Client: My target is a cytoplasmic protein from a Zoopagomycota fungus, possibly just one domain of it, and my binder is a nanobody.

Target: MSKTTAANRGTLTVRLIKSFEYRTFKNIVLRDVDFAHTTAGELKARIQTEIHTASGMKPFRTVPYDTLKIYTKAHGAKMANQTNNLIINLDNNEWILSNDHDMLDYHGIGHETEISYYNREAFEQFKHNPEVKW

Starting nanobody: QVQLQESGGGLVQAGGSLRLSCAVSGITASKAFMYWYRQAPGKQRELVAIIIGSGITNYADSAKGRFTISRDNTKNTVYLQMDNLKPEDTAVYYCNAIYKFSEYWGQGTQVTVSS

Predicted complex (target, then binder):
């Protein structure tokens, strides 16, 4: 008998970041994700499929998304004030999914995890001179 | 300047195979997000397949198990291998790229699958 059935599958919320300065982003909900059998690279490809098939995504299609970073884990602690003012976790660089071959559950990603998907160069430029705009 | 040029389309019987090519110039395909789309008569253009810079691929449901996207970095060319073709695969197939916040399209190549 498998110890894992529907419990290893769940939803992820992905924060697609268009602009850090203007805090322009959109949430995508991915359902029925198999955390033990989906790699970070496969997640990126699945998100790209959503960007190119879902309605209302055209403004986000030209961003060269290259980096996934955990925003908040299910039931995990987060600095609420920083997340309220920012669309991405400025701390916890270890939460970047730097190896496309890692399974999501290796990084502790599970049901109701929130992940930012963004352009690394744009984020680094924003971090160097962080000015949040409306 | 960026140019995407598709080739390899044509007429094929149902159950047959075709290989489409997208020759890329002006950008490095391995640094871009590369896509195949198609548009059947009277329908909206729809995604077929994706290959991201690391080489990871994904497919629309209609293409899974029959179509394979791949990239040859030495030729700067993206391919779509289409097997077990069906009449409903009849469409103009387009190569598409996202590179440095810009979107590029090829002119398309016609694929016609006869029953």
């Amino acid at each position: 008998m498998s110890k894992t059935t529907a419990a290893n599958r769940g939803t992820l919320t992905v924060r697609l970041i268009k602009s850090f300065e203007y805090r322009t982003f959109k949430n995508i909900v991915l359902r029925d994700v198999d955390f033990a059998h989906t790699t970070a690279g496969e997640l990126k490809a699945r998100i790209q499929t959503e960007i190119h098939t879902a309605s209302g995504m055209k403004p986000f299609r030209t961003v060269p998304y290259d980096t996934l970073k955990i925003y908040t884990k299910a039931h995990g602690a987060k600095m609420a004030n920083q997340t309220n003012n920012l669309i991405i976790n400025l701390d916890n660089n270890e939460w970047i999914l730097s190896n496309d071959h890692d399974m999501l559950d290796y990084h502790g990603i599970g049901h109701e995890t929130e992940i930012s998907y963004y352009n690394r160069e744009a984020f680094e430029q924003f971090k160097h001179n962080p000015e949040v705009k409306w | 300047q960026v140019q995407l040029q598709e080739s390899g389309g044509g007429l094929v019987q149902a159950g047959g195979s075709l290989r489409l090519s997208c020759a890329v110039s002006g950008i490095t395909a391995s640094k871009a997000f590369m896509y195949w789309y198609r548009q059947a008569p009277g329908k909206q253009r729809e995604l077929v397949a994706i290959i991201i810079g690391s080489g990871i691929t994904n497919y629309a449901d209609s293409a899974k198990g029959r179509f394979t996207i791949s990239r040859d970095n030495t030729k700067n060319t993206v391919y779509l291998q289409m097997d077990n073709l069906k009449p409903e695969d009849t469409a103009v197939y387009y190569c598409n790229a996202i590179y440095k916040f810009s979107e590029y399209w090829g002119q398309g190549t016609q694929v016609t699958v006869s029953s």

Where does it sit?

Consultant: It covers a helical stretch of the target from G41 to T53, along with R61 and the loop from T62 to Y65. Numbering is sequential along each chain, with no antibody scheme. All structures and outcomes here come from computation on modelled complexes, not from measurement.

Client: The first round combines F33Y and Y35R in the binder's CDR1. What happens?

Consultant: The pair is predicted to be severely damaging. Originally, F33 rests against the target's Q48, P64 and Y65, while Y35 hydrogen bonds to Q48 and H52 and lies against H52. The variant has no reliable pose, and this round cannot separate the two swaps.

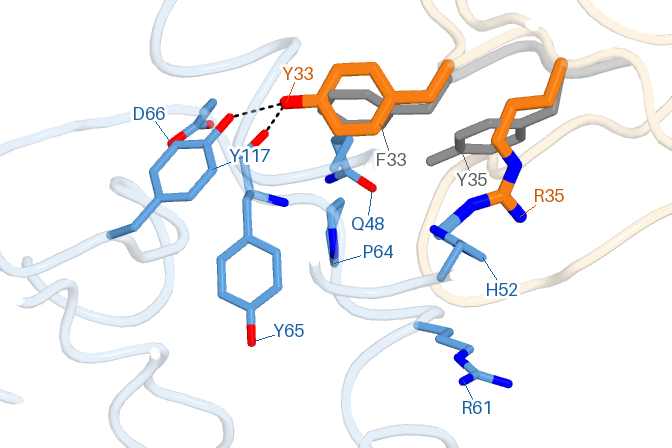
F33Y and Y35R near the target's Q48, H52, P64 and Y65, with old side chains gray, new ones orange and target residues blue. These views use one predicted model apiece and draw its polar contacts as dashes; the text follows the consensus of the predictions, so the two can differ.

Client: What about N58R in CDR2?

Consultant: The calculation strongly disfavors it. N58 touches the target's A45 and hydrogen bonds to T49, whereas the arginine variant cannot be placed with confidence. A long, positive side chain may be unwelcome so close to the target's R46.

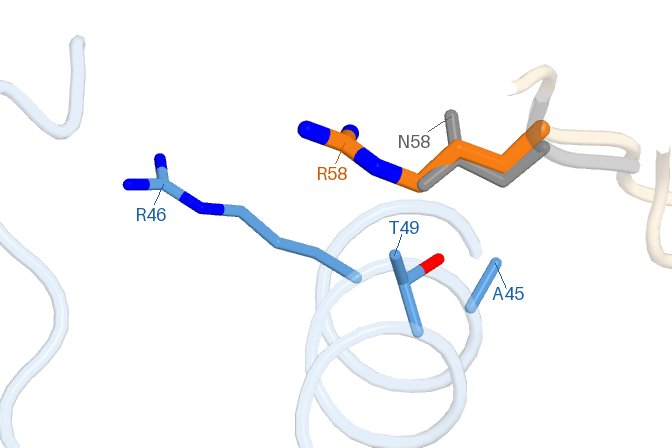
N58R with the target's A45, R46 and T49.

Client: And F101G in CDR3?

Consultant: That is computed to be highly unfavorable. The F101 ring lies on the target's V63 and P64, and with glycine no dependable complex emerges. Covering this nonpolar patch probably matters, though glycine may also loosen the CDR.

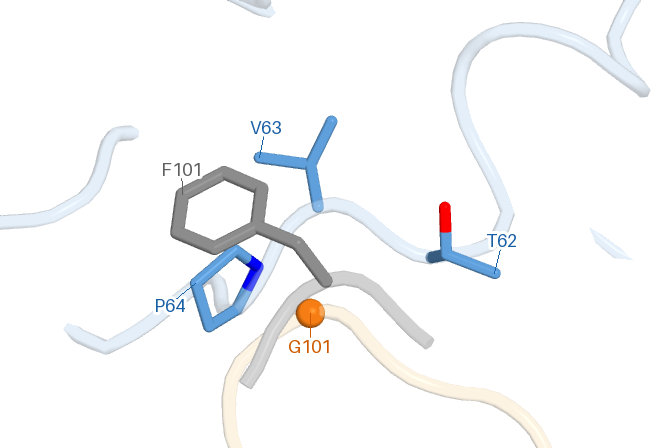
F101G with the target's T62, V63 and P64.

Client: How does F101W fare?

Consultant: It is predicted to be advantageous, and joins the best design so far. Tryptophan keeps the contacts with V63 and P64 and also reaches the target's N119. Its larger ring system plausibly buries more surface.

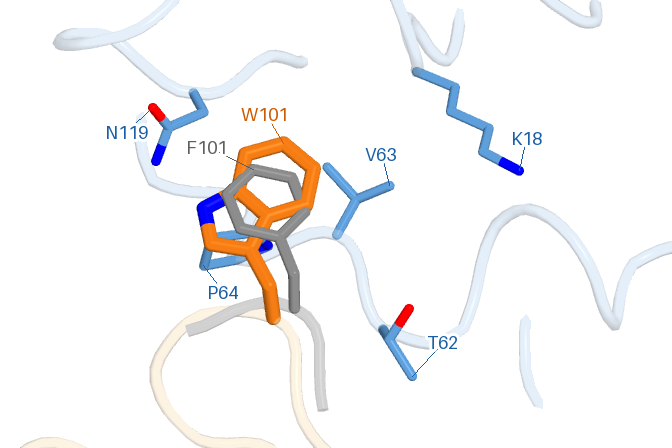
F101W with the target's V63, P64 and N119.

Client: What does I98V do, also in CDR3?

Consultant: It is predicted to be tolerated, without a gain, so I98 stays. Both side chains touch the target's T62, suggesting that isoleucine's extra carbon adds little.

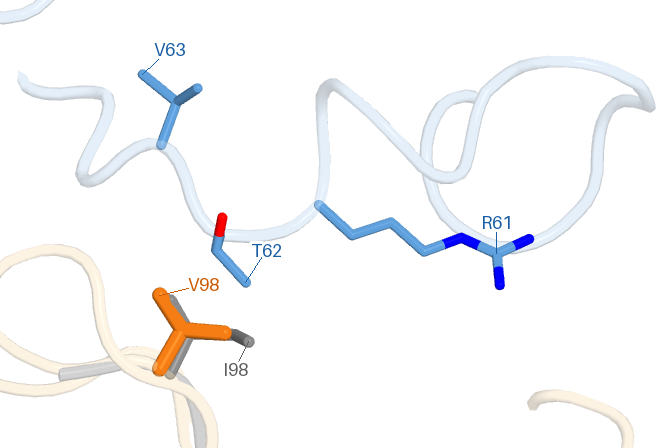
I98V with the target's R61, T62 and V63.

Client: And I56L in CDR2?

Consultant: This swap is computed to be unfavorable and is dropped. Isoleucine meets the target's G41 and E42, but leucine retains only G41. The two are the same size, so the different branching may fit the start of the helix less well.

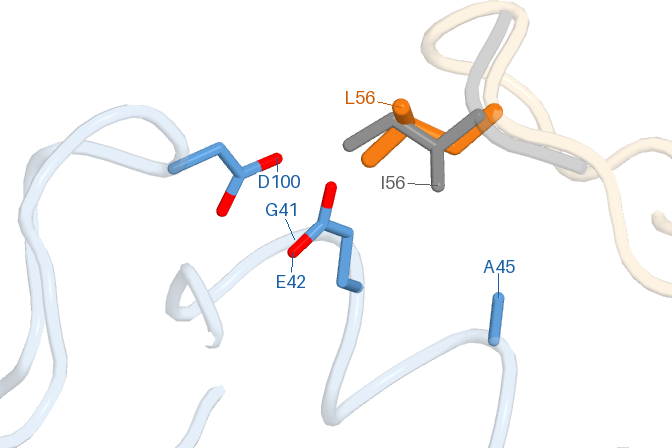
I56L with the target's G41 and E42.

Client: What about F33Y alone?

Consultant: The calculation neither favors nor disfavors it, and F33 remains. Tyrosine still lies against the target's Q48 and Y65, loses P64, and adds hydrogen bonds to the Y65 backbone and to Y117. Those bonds may only offset the lost packing and the cost of taking a hydroxyl out of water.

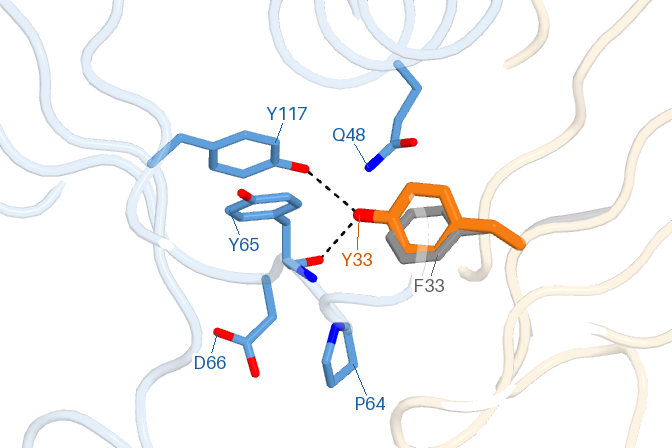
F33Y with the target's Q48, P64, Y65 and Y117.

Client: And Y35R alone?

Consultant: It is predicted to be very damaging. Tyrosine's contacts with the target's Q48 and H52 give way to a complex with no trustworthy pose. Arginine probably brings a poorly accommodated charge into the interface. Since F33Y is tolerated, Y35R is also the likely cause of the first round's result.

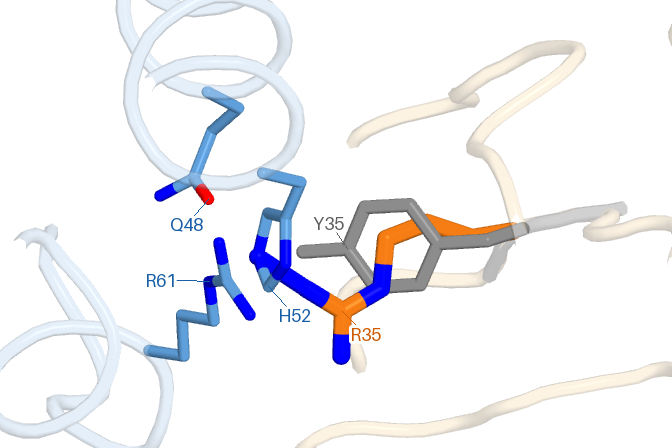
Y35R with the target's Q48, H52 and R61.

Client: How about I52P in CDR2 with E103D in CDR3?

Consultant: Together they are strongly disfavored by the calculation. In the best design so far, I52 only grazes the target's G41, K44, A45 and Q48, and E103 just brushes R61 and T62. Such light contacts do not explain why the variant lacks a reliable pose. Proline might distort CDR2, but neither swap is tested alone.

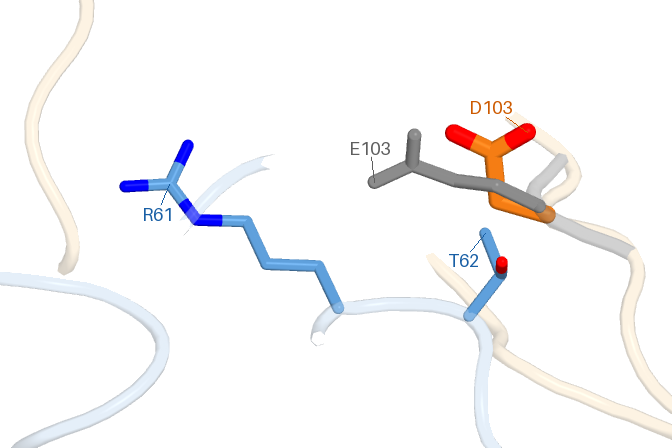
E103D with the target's R61 and T62.

Client: What comes of I50L in CDR2?

Consultant: It is computed to be favorable and is carried forward with W101. Leucine keeps isoleucine's contacts with the target's Q48 and T49 and adds A45, while the binder's I52 settles against K44. Branching farther from the backbone seems to suit this face of the helix.

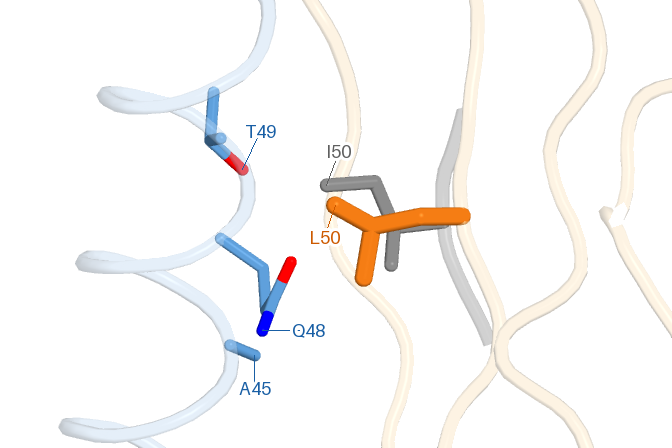
I50L with the target's A45, Q48 and T49.

Client: And N58Y?

Consultant: The calculation disfavors it by a wide margin. Tyrosine touches the target's A45 and T49 but loses the hydrogen bond to T49. Elsewhere, the binder's S54 gains a hydrogen bond to D100, yet its F33 loses P64, L47 loses T53 and L50 loses Q48. The bulky ring may be shifting the whole nanobody.

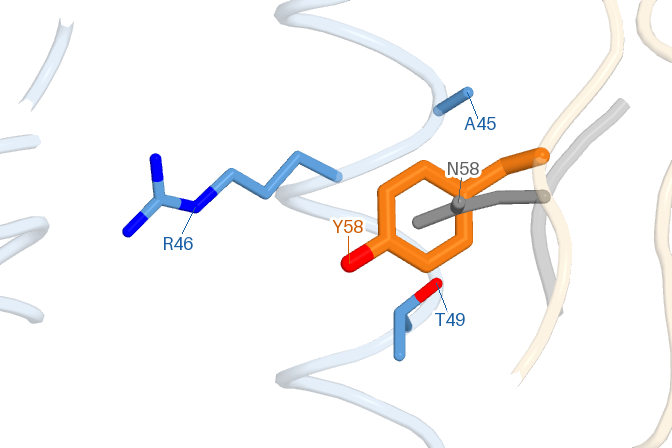
N58Y with the target's A45, R46 and T49.

Client: What if F33L comes with N58D?

Consultant: The combination is predicted to be tolerated, about level with the best design so far, and is not kept. L33 holds the target's Q48 but lets go of P64 and Y65. D58 preserves the A45 contact and T49 hydrogen bond, and adds a salt bridge with R46. The binder's S54 bonds to the target's D100, while I56 trades D100 for E42. Gains and losses may cancel, but their separate sizes are unknown.

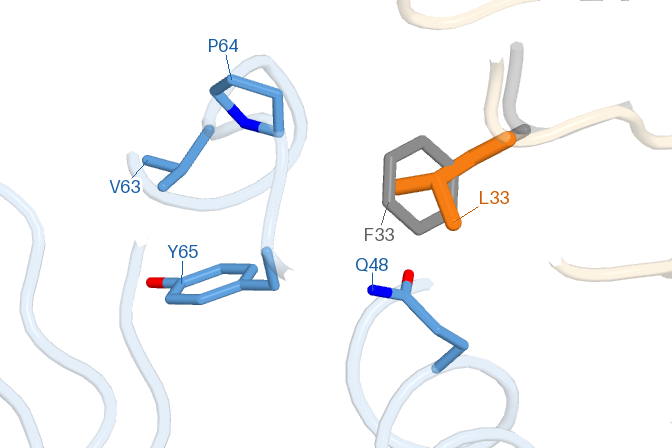
F33L with the target's Q48, P64 and Y65.

Client: And Y35L with N58D?

Consultant: This pair is favored by the calculation, so both swaps enter the best design so far. L35 stays against the target's H52 without tyrosine's hydrogen bonds, which therefore look dispensable. D58 keeps A45 and the bond to T49, with no salt bridge this time. The binder's I98 gains H52, I56 trades D100 for E42, and I52 loses K44. A smaller residue at 35 may let the surfaces settle together, and an acid may suit the neighborhood of R46, but neither swap can claim the credit alone.

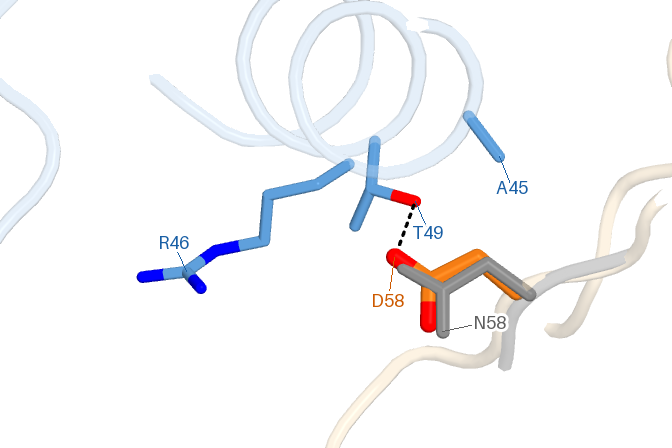
N58D with the target's A45, R46 and T49.

Client: What does L50R do?

Consultant: It is computed to be very unfavorable. Leucine fits against the target's A45, Q48 and T49, while the arginine variant yields no convincing pose. There is probably too little room for a long, charged side chain.

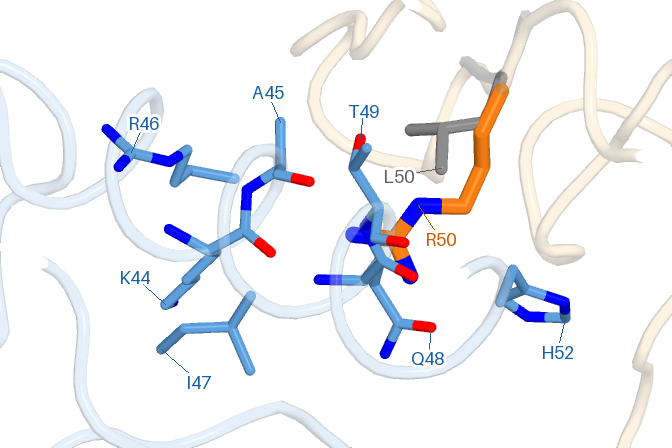
L50R, laid onto the earlier design's pose, with the target's A45, Q48 and T49.

Client: And L50N?

Consultant: That swap is predicted to be tolerated, with no real change, so L50 stays. Asparagine replaces leucine's packing with hydrogen bonds to the target's A45 backbone and T49. The binder's I52 also picks up K44, and D58 touches R46. A compact polar residue apparently works here when it finds partners.

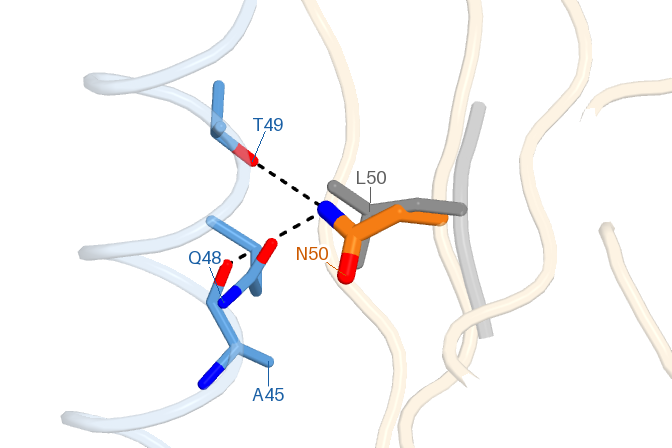
L50N with the target's A45, Q48 and T49.

Client: How do G53S and I56G in CDR2 fare together?

Consultant: They are computed to be roughly neutral and are not adopted. Position 53 has no lasting target contact either way. G56 gives up isoleucine's packing on G41 and E42, only skimming G41 and A45. The binder's I52 gains K44 and Q48, and its S54 bonds to D100, though Y37 loses its packing on H52. These shifts may compensate, so I56 looks replaceable in this combination, even though leucine is disfavored there.

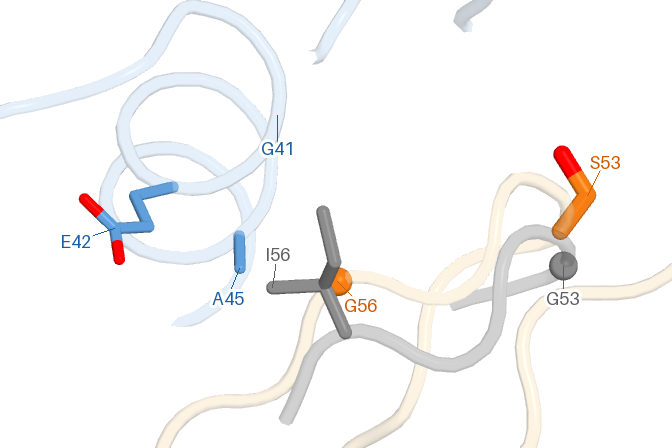
I56G and G53S with the target's G41, E42 and A45.

Client: What about W101Y?

Consultant: The calculation rates it about even, and W101 is retained. In this design, tryptophan touches the target's V63, P64, N119 and A122. Tyrosine covers only V63 and P64, but its backbone hydrogen bonds to that of T62, which may make up for the shorter reach.

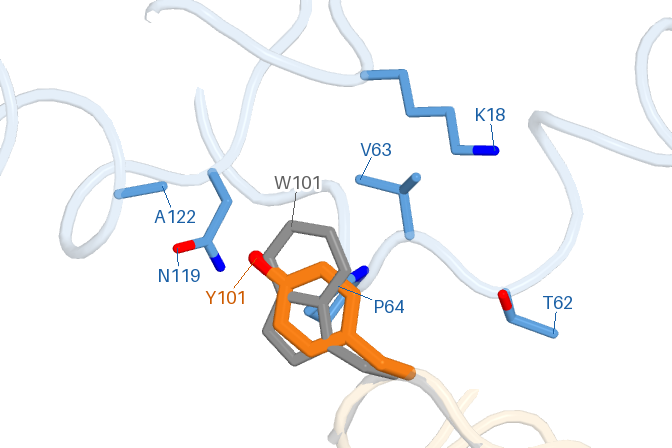
W101Y with the target's T62, V63, P64, N119 and A122.

Client: Which design comes out best overall?

Consultant: The one carrying Y35L, I50L, N58D and F101W. It is computed to be far more favorable than the start, with a confidently modelled interface.

Final nanobody: QVQLQESGGGLVQAGGSLRLSCAVSGITASKAFMLWYRQAPGKQRELVALIIGSGITDYADSAKGRFTISRDNTKNTVYLQMDNLKPEDTAVYYCNAIYKWSEYWGQGTQVTVSS

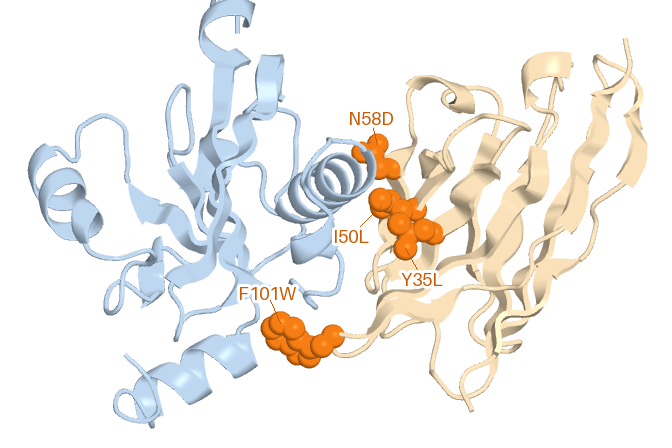
The whole final complex, with the target pale blue, the binder pale orange and side chains that differ from the start as orange spheres.

Client: So what does this target want from a binder?

Consultant: The predictions favor covering both its helix and the adjacent loop. On the loop, binder position 101 suits a large aromatic over V63 and P64, tryptophan or tyrosine. Phenylalanine or tyrosine at 33 links Q48 to Y65, and isoleucine or valine at 98 meets T62.

On the helix, the predictions favor compact side chains around A45 and T49: leucine or asparagine at binder position 50, and aspartate or asparagine at 58 to hydrogen bond with T49. The target's H52 is surrounded by the binder's L35, I98 and framework residues Y37 and L47, the last two never varied.

They disfavor arginine at 35, 50 or 58, tyrosine at 58, glycine at 101, leucine at 56, and I52P combined with E103D. Fit appears to count for more than added hydrogen bonds, which often leave the predicted outcome unchanged.